Engineer: The target is Rpo4, a subunit of the archaeal RNA polymerase, here from Thermoprotei. The site is mostly helical and crowded with charge, acids and lysines side by side, with small greasy patches between them and a short loop at one edge. A binder has to pair those charges and still bury something nonpolar. The binder is a nanobody, and both chains are numbered sequentially.

Target sequence: MSYEILEFHDVPAPIAKKLLEEFVSQISQRERIPDIIQSMLEYTKTISKCDSEKAEQLYTELKKMNLKEITIAMIINIRPKIVDELRTLLIFEDRIPDEEVLKEIIDLLDKYCPLET

Starting nanobody sequence: QVQLVESGGGSVQAGGSLRLSCAASGNISSISRMGWFRQGPGKEREGVASIWISTGRAYYTDSVKGRFTISQDNAKNTIYLQMNSLKPEDTAMYFCAGSRNAFHSFSNPEYVDYWGRGTQVTVSS

Folding the sequences together gives this model.
Amino acid sequence: MSYEILEFHDVPAPIAKKLLEEFVSQISQRERIPDIIQSMLEYTKTISKCDSEKAEQLYTELKKMNLKEITIAMIINIRPKIVDELRTLLIFEDRIPDEEVLKEIIDLLDKYCPLET
Amino acid sequence: QVQLVESGGGSVQAGGSLRLSCAASGNISSISRMGWFRQGPGKEREGVASIWISTGRAYYTDSVKGRFTISQDNAKNTIYLQMNSLKPEDTAMYFCAGSRNAFHSFSNPEYVDYWGRGTQVTVSS
């Protein structure tokens, strides 16, 4: 079986993990999983801080904030705890959202990617 | 397309209460925020209260804090505004509002995407 890269997107680690797991599931019954795919799967599992399905729901909500894809990926991957940390992740944005919006982003993180105590 | 339908308006004596409802229908999955604006005679439309649909976080203009409560019933795609301790200055046409893009503060009517037709609230002294 051969494959090629058709396109790239800025995808948060939990979502990338799900896509890799789906791909591996489709091919593992017929052939050996390539070493690079296995390495990518282990990496995304290691850095992922959020359930993949919850991360997809969070991604959808953050798209409503008119944020760039790279900003959304940084937010989900780093999982800031407070507004001041979140502000540091907005370096690619042309304008900073109002503070009311930044507080909602933190609430969305708390809802979809809760911190364990 | 989204439709917003208000109900619950009417006349009440000062100190009384009213509860407004706004039911959303159509492509409502695109709505991130809903809320209430009001417009008094000869005044500009002003934000009253808003709620983030996904989290339930609520915001209020200062003149209604402690008196008004916004809430939601996501199963019915409906928001409510409980208005207590009503004053004559609360007299206005109340409009339900919804927004898809949540980048800006909800208090600015320029950034509202969907409007209801409004319901009249009259508070007599």
């Amino acid at each position: 079986m051969s494959y090629e890269i058709l396109e790239f997107h800025d995808v948060p680690a939990p979502i990338a993990k799900k896509l890799l797991e789906e791909f591996v599931s489709q091919i593992s019954q017929r052939e050996r999983i390539p070493d690079i795919i296995q390495s990518m799967l282990e990496y995304t599992k290691t850095i992922s801080k959020c359930d993949s399905e919850k991360a997809e729901q969070l991604y959808t909500e953050l798209k409503k904030m008119n944020l760039k894809e790279i900003t959304i990926a940084m937010i989900i991957n780093i999982r800031p705890k407070i507004v001041d940390e979140l502000r540091t992740l907005l370096i690619f944005e042309d304008r900073i959202p109002d503070e009311e919006v930044l507080k909602e982003i933190i609430d969305l993180l708390d809802k979809y990617c809760p911190l364990e105590t | 397309q989204v439709q917003l339908v208000e109900s619950g308006g009417g006349s009440v004596q000062a100190g009384g209460s009213l509860r407004l409802s706004c039911a959303a229908s159509g492509n409502i999955s695109s709505i991130s925020r809903m809320g209430w604006f009001r417009q008094g005679p000869g005044k500009e439309r002003e934000g009253v209260a808003s709620i983030w649909i996904s989290t339930g976080r609520a915001y209020y203009t200062d003149s209604v804090k402690g008196r008004f409560t916004i809430s939601q019933d996501n199963a019915k795609n409906t928001i409510y505004l409980q208005m207590n301790s009503l004053k004559p200055e609360d007299t206005a046409m109340y409009f339900c509002a919804g927004s898809r893009n949540a980048f800006h503060s909800f208090s600015n009517p320029e950034y509202v995407d969907y409007w209801g037709r409004g319901t009249q609230v009259t508070v007599s002294s």

Analyst: On the target, the acids are Glu61, Glu100, Glu104 and Asp107, the lysines include Lys63, Lys64 and Lys111, and Met65, Val101 and Leu108 supply the grease. The loop runs from Arg95 to Asp98. Every structure and every change in binding discussed here is computed by a model that scores predicted interfaces; none is measured.

Engineer: The starting design is the first parent. Take Thr55Asn/Phe103Met/Ser105Gly. In CDR2, Thr55 hydrogen-bonds to Glu104 and lies against Asp107 and Leu108. In CDR3, Phe103 covers Arg95, Ile96 and Pro97, and Ser105 makes a backbone hydrogen bond to Asp98. Any predicted binding penalty?

Analyst: Yes, a large one, so the parent stays. The model cannot place the mutant reliably, so there are no new contacts to read. Losing the aromatic ring of Phe103 over the loop may contribute, but the three substitutions are not separated.

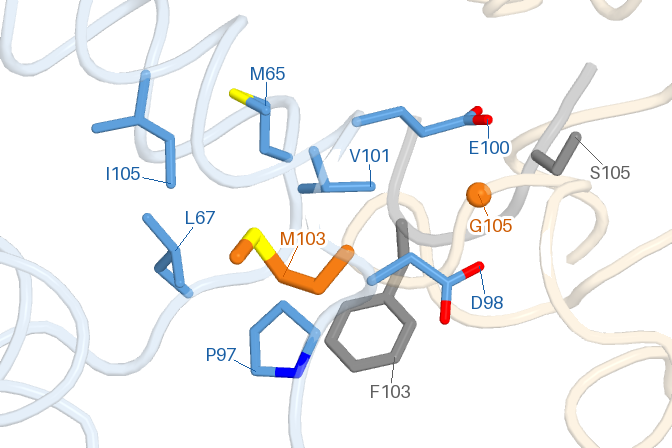
Close-up of Phe103Met/Ser105Gly, with old side chains in gray, new ones in orange and target residues, including Pro97, Asp98 and Glu100, in blue. In every panel, a dashed line is a polar contact in that particular model; only those that persist from model to model count as bonds in the text.

Engineer: Now Arg57Ile/Asn101Tyr. Arg57, in CDR2, forms a salt bridge with the target's Asp107. Asn101, in CDR3, only grazes Lys64, Met65 and Asn66. Is this mutant predicted to bind more strongly than the parent?

Analyst: No, far more weakly, and the parent is unchanged. Again no dependable pose emerges. Isoleucine has no charge to offer Asp107, which is a likely part of the loss, though Tyr101 could share the blame.

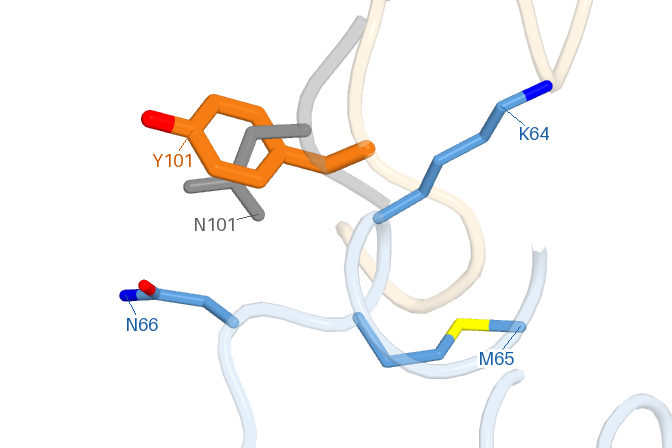
Close-up of Asn101Tyr, laid onto the earlier design's pose, with Lys64, Met65 and Asn66 of the target.

Engineer: Arg33Trp is a single substitution. Arg33 sits in CDR1 and forms a salt bridge with Glu100. Does the change raise, lower or preserve predicted binding?

Analyst: It lowers it, by a wide margin, and the parent stands. The new contacts cannot be trusted, but this time only one residue can be responsible. The probable reason is that tryptophan cannot replace the positive charge facing Glu100.

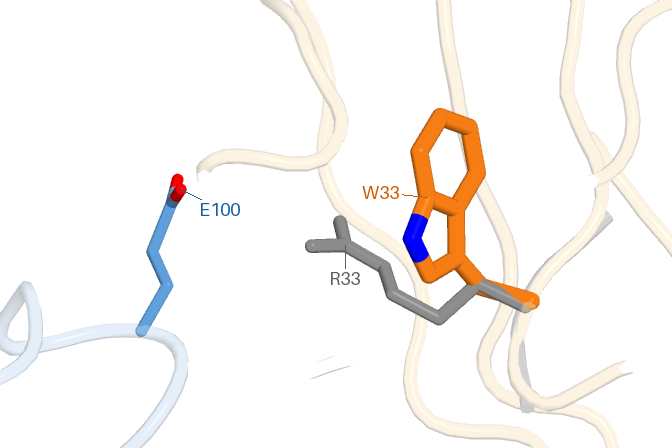
Close-up of Arg33Trp beside Glu100 of the target.

Engineer: Consider Trp52Arg/Phe106Gln. Trp52, in CDR2, lies over Met65, Val101 and Glu104. Phe106, in CDR3, has only slight contact with Glu100. Does the pair confer better predicted recognition of the target?

Analyst: No, recognition is predicted to worsen, plainly though not as drastically as in the mutants so far. The parent remains. The model offers no firm pose. Putting a charged side chain where an aromatic one covered Met65 and Val101 is a plausible cause, but the effect of Gln106 is not isolated.

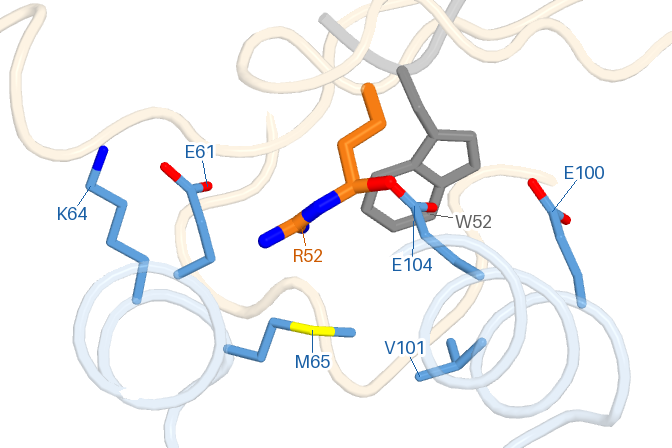
Close-up of Trp52Arg, with target residues including Met65, Val101 and Glu104.

Engineer: Next, Ile31Thr/Thr55Ser. Ile31, in CDR1, scarcely meets Lys64, while Thr55 has the hydrogen bond to Glu104 and the contacts with Asp107 and Leu108 already described. Is predicted binding better, or not?

Analyst: Not; it is worse, and the parent is kept. The mutant's contacts are too uncertain to describe. Serine keeps threonine's hydroxyl but drops its methyl group, so some lost packing at 55 is possible. Thr31 may matter as well.

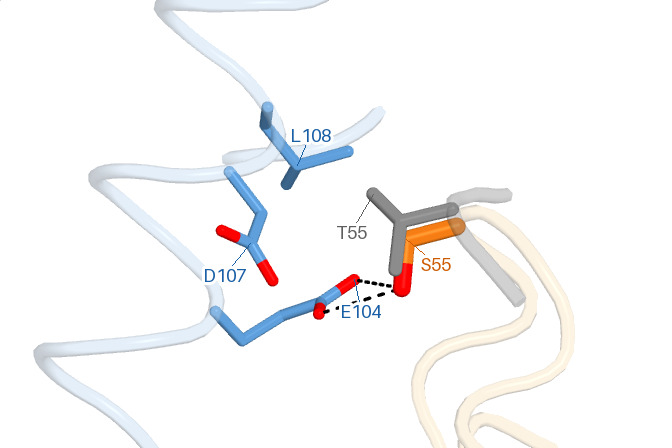
Close-up of Thr55Ser, with Glu104, Asp107 and Leu108 of the target.

Engineer: Ser32Lys/Arg33Phe changes two neighbours in CDR1. Ser32 rests against Lys64, and Arg33 holds the salt bridge with Glu100. What is the verdict: tighter, looser or the same predicted binding?

Analyst: Looser, and by a lot. The parent does not change. No reliable pose is available, but phenylalanine, like tryptophan before it, leaves Glu100 without its charged partner. That probably accounts for much of the loss, while the part played by Lys32 stays unknown.

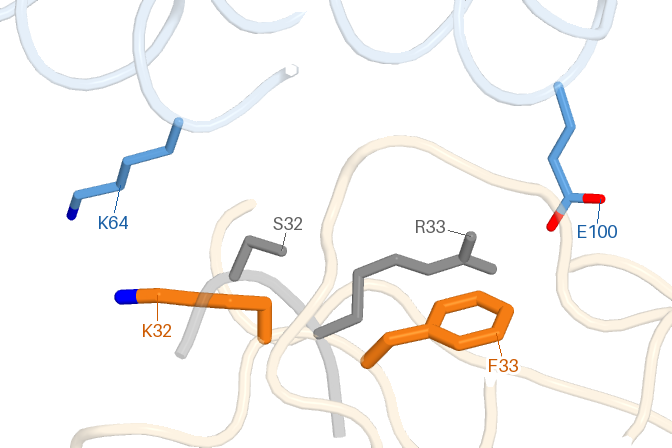
Close-up of Ser32Lys/Arg33Phe, with Lys64 and Glu100 of the target.

Engineer: Arg57Trp/Phe106Val returns to two positions already seen. Arg57 bridges to Asp107, and Phe106 lightly contacts Glu100. Any predicted penalty here?

Analyst: Yes, a heavy one, so the parent carries on. The model does not settle on an interface. As with Ile57, the positive charge opposite Asp107 is gone, which is the likeliest explanation. Val106 changes at the same time, so the evidence on Arg57 is suggestive, not clean.

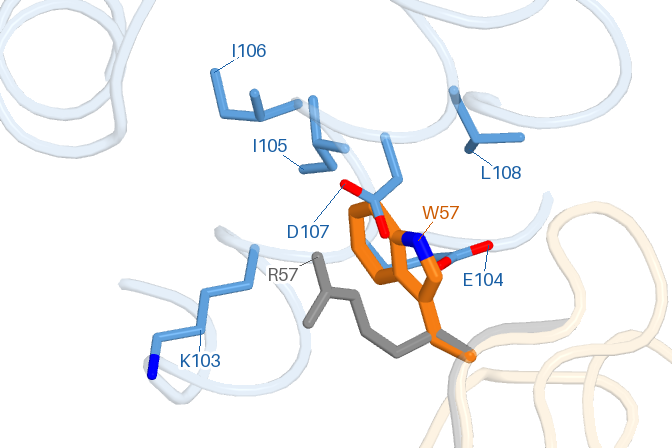
Close-up of Arg57Trp, laid onto the earlier design's pose, with target residues including Lys103, Glu104 and Asp107.

Engineer: Ser54Val stands alone. Ser54, in CDR2, hydrogen-bonds to Glu61 and makes a backbone hydrogen bond to Lys111. Is the mutant a stronger predicted binder than the parent?

Analyst: Yes, stronger, and it becomes the new parent. Val54 gives up both hydrogen bonds and instead rests against Glu61, Leu108, Lys111 and Tyr112. The inference is that nonpolar contact, especially with Leu108 and Tyr112, is worth more here than serine's polar contacts.

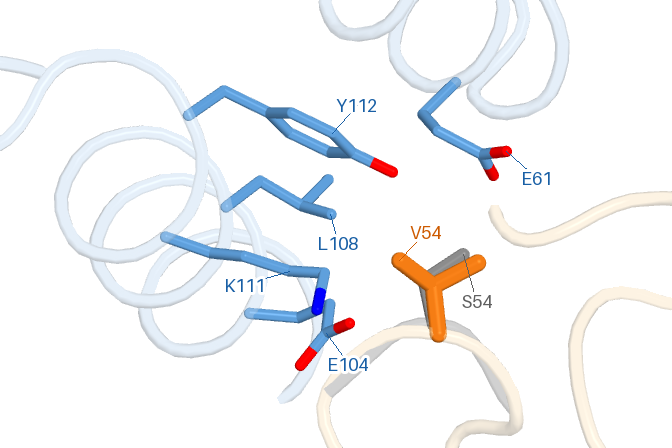
Close-up of Ser54Val, with Glu61, Leu108, Lys111 and Tyr112 among the target residues.

Engineer: With Val54 in place, take Phe103Pro/Ser105Asp in CDR3. Phe103 covers Arg95, Ile96 and Pro97. Ser105 has its backbone hydrogen bond to Asp98 and another hydrogen bond to Glu100. Does the pair raise, lower or preserve predicted binding?

Analyst: It lowers it severely, and the Val54 parent stays. No pose is trustworthy. Asp105 would bring a negative charge towards Asp98 and Glu100, an expected source of repulsion, but Pro103 also removes the aromatic ring, and the two effects cannot be divided.

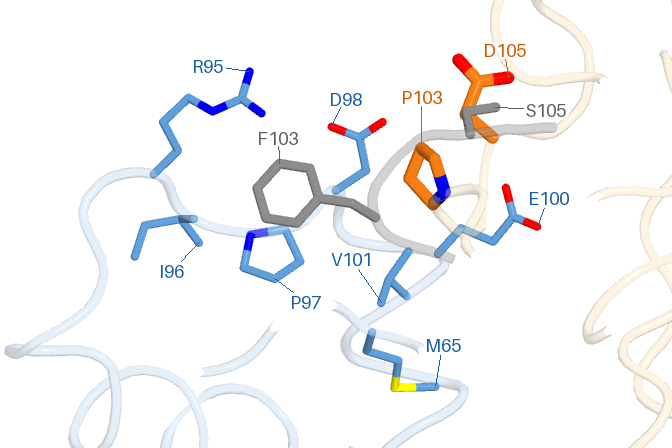
Close-up of Phe103Pro/Ser105Asp, laid onto the earlier design's pose, with target residues including Pro97, Asp98 and Glu100.

Engineer: Ile31Leu/Asn101Lys pairs CDR1 with CDR3. Ile31 hardly reaches Lys64, and Asn101 has only marginal contact with Lys64 and Asn66. Does recognition improve in the predictions?

Analyst: Yes, it improves, and both substitutions join the parent. Residue 31 now makes a backbone hydrogen bond to Lys64, and Phe106 gains one to Glu100. Lys101 still only brushes Lys64 and Asn66. The added hydrogen bonds may explain the gain, but the contacts do not show which substitution brings it.

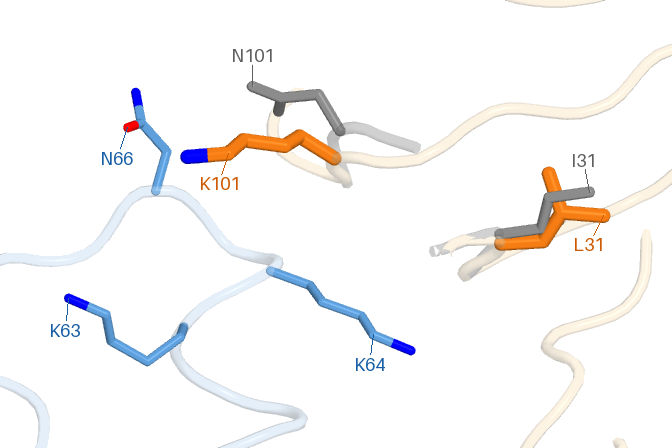
Close-up of Ile31Leu/Asn101Lys, with Lys63, Lys64 and Asn66 of the target.

Engineer: Ser32Ala/Trp52Phe/Ser105Arg touches all three loops. Ser32 is in slight contact with Lys64. Trp52 covers Met65, Glu100, Val101 and Glu104. Ser105 bonds to Asp98 through its backbone and also to Glu100. Is predicted binding better, or not?

Analyst: Better, and all three are carried forward. Ala32 settles against Lys64, and Phe52 keeps Val101 and Glu104. Arg105 retains the backbone hydrogen bond and lies along Asp98 and Glu100. Elsewhere, Arg57 reaches Lys103, and the side chain of Lys101 hydrogen-bonds to the backbone of Lys63. Arginine's positive charge beside two acids is a reasonable explanation, though no single substitution earns the credit.

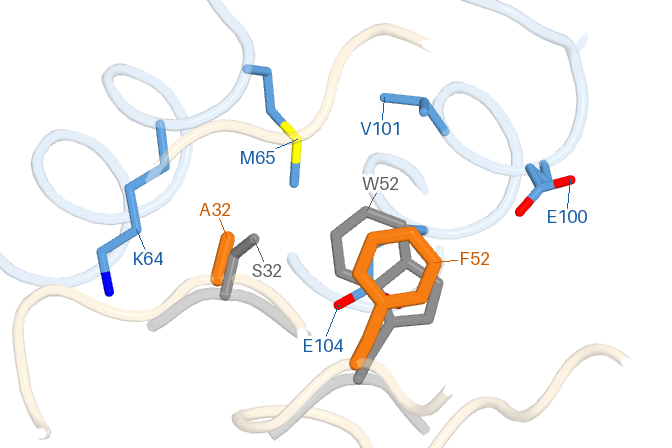
Close-up of Ser32Ala/Trp52Phe, with target residues including Lys64, Val101 and Glu104.

Engineer: Ser29Gly/Phe52Tyr comes next. Ser29, in CDR1, makes a backbone hydrogen bond to Lys64, and Phe52 lies against Val101 and Glu104. Tighter, looser or the same in the predictions?

Analyst: Much looser, so the parent is retained. Here the contacts are readable. Gly29 keeps its backbone bond. Tyr52 hydrogen-bonds to Glu61 and meets Met65, Glu104 and Leu108, but no longer Val101. Meanwhile Arg33 loses its salt bridge with Glu100, and Thr55 loses its packing against Glu104. The broken salt bridge is the likeliest cost, given the result of Arg33Trp alone.

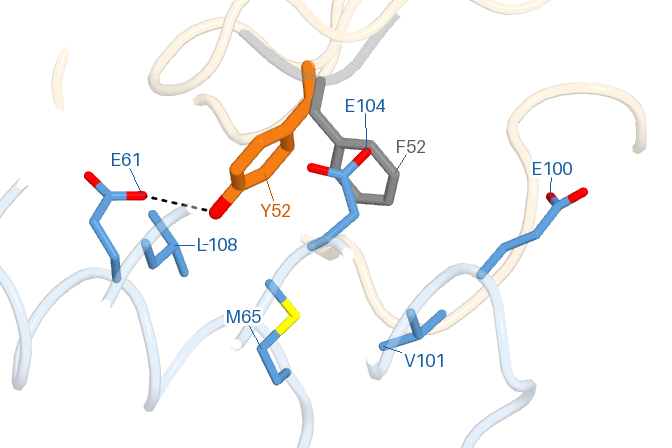
Close-up of Phe52Tyr, with target residues including Glu61, Met65, Val101 and Glu104.

Engineer: Leu31Val/Arg57Lys makes two conservative-looking changes. Leu31 has the backbone hydrogen bond to Lys64. Arg57 lies against Lys103 and bridges to Asp107. Any predicted binding penalty?

Analyst: Yes, a large one, and the parent holds. The mutant has no dependable pose. Lysine is still positive, so loss of charge cannot be the reason at 57. The contacts do not explain this result or say which substitution is at fault.

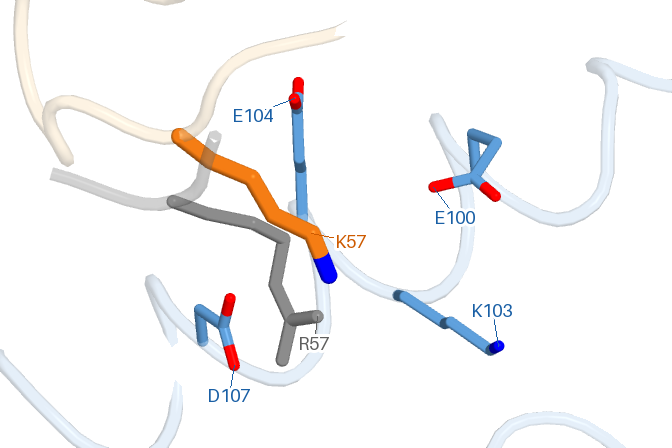
Close-up of Arg57Lys, with Glu100, Lys103, Glu104 and Asp107 of the target.

Engineer: Leu31Gly/Ser50Asp/His104Phe is a triple. Leu31 keeps its backbone bond to Lys64. Ser50, in CDR2, just meets Glu100, and His104, in CDR3, lightly touches Arg95, Asp98 and Val101. Is it a stronger predicted binder than the parent?

Analyst: No, far weaker, and nothing is carried forward. The model finds no firm placement. Asp50 would set a negative charge near Glu100, which probably hurts, but Gly31 and Phe104 are not ruled out.

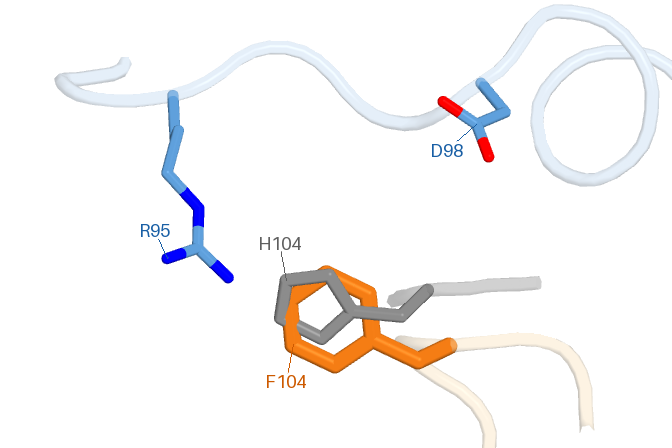
Close-up of His104Phe, with Arg95 and Asp98 of the target.

Engineer: Ser99Val/His104Gly stays within CDR3. Ser99 has no steady contact with the target, and His104 has those same light contacts with Arg95, Asp98 and Val101. Does the pair raise, lower or preserve predicted binding?

Analyst: It raises it, and both substitutions enter the parent. Val99 still has no steady contact, and Gly104 only skims Asp98, Glu100 and Val101. Around them, Phe52 and Phe106 now lie against Glu100, and Tyr111 hydrogen-bonds to Arg95, while Arg105 loses its backbone bond to Asp98. Removing the bulk of histidine may let the neighbours settle closer. What Val99 adds is unexplained.

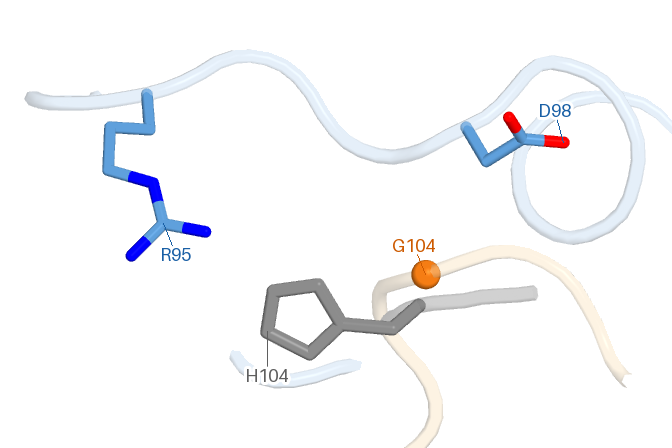
Close-up of His104Gly, with Arg95 and Asp98 of the target.

Engineer: Which design is the overall best?

Analyst: The current parent, predicted to bind far better than the start. It carries Ile31Leu, Ser32Ala, Trp52Phe, Ser54Val, Ser99Val, Asn101Lys, His104Gly and Ser105Arg.

Best nanobody sequence: QVQLVESGGGSVQAGGSLRLSCAASGNISSLARMGWFRQGPGKEREGVASIFIVTGRAYYTDSVKGRFTISQDNAKNTIYLQMNSLKPEDTAMYFCAGVRKAFGRFSNPEYVDYWGRGTQVTVSS

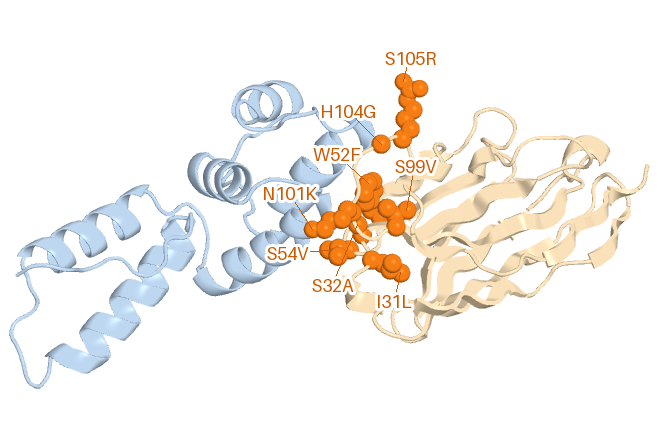
The whole final complex, with the target in pale blue, the binder in pale orange and the side chains that differ from the start as orange spheres.

Engineer: So what does this target want from a binder?

Analyst: The clearest preferences come from the single substitutions. The predictions favor arginine at 33, paired with Glu100, and a nonpolar side chain such as valine at 54, against Leu108 and Tyr112.

The rest is less certain, because those changes came in groups. Arginine at 57 looks valuable opposite Asp107: Ile, Trp and even Lys appear only in losing mutants. Arginine at 105 suits Asp98 and Glu100, where Gly and Asp fare badly in company. Phe103 seems worth keeping over the Arg95 to Pro97 loop, as does Phe106 by Glu100. At 52, phenylalanine is favored, while Arg and Tyr sit in losing mutants. Thr55 outlasts both Asn and Ser. Leucine at 31, alanine at 32, lysine at 101 and glycine at 104 all arrive in winning groups.

What the predictions advise against is leaving Glu100 or Asp107 without a positive partner, or adding acids near Asp98 and Glu100. Whether any of these designs truly binds remains to be tested.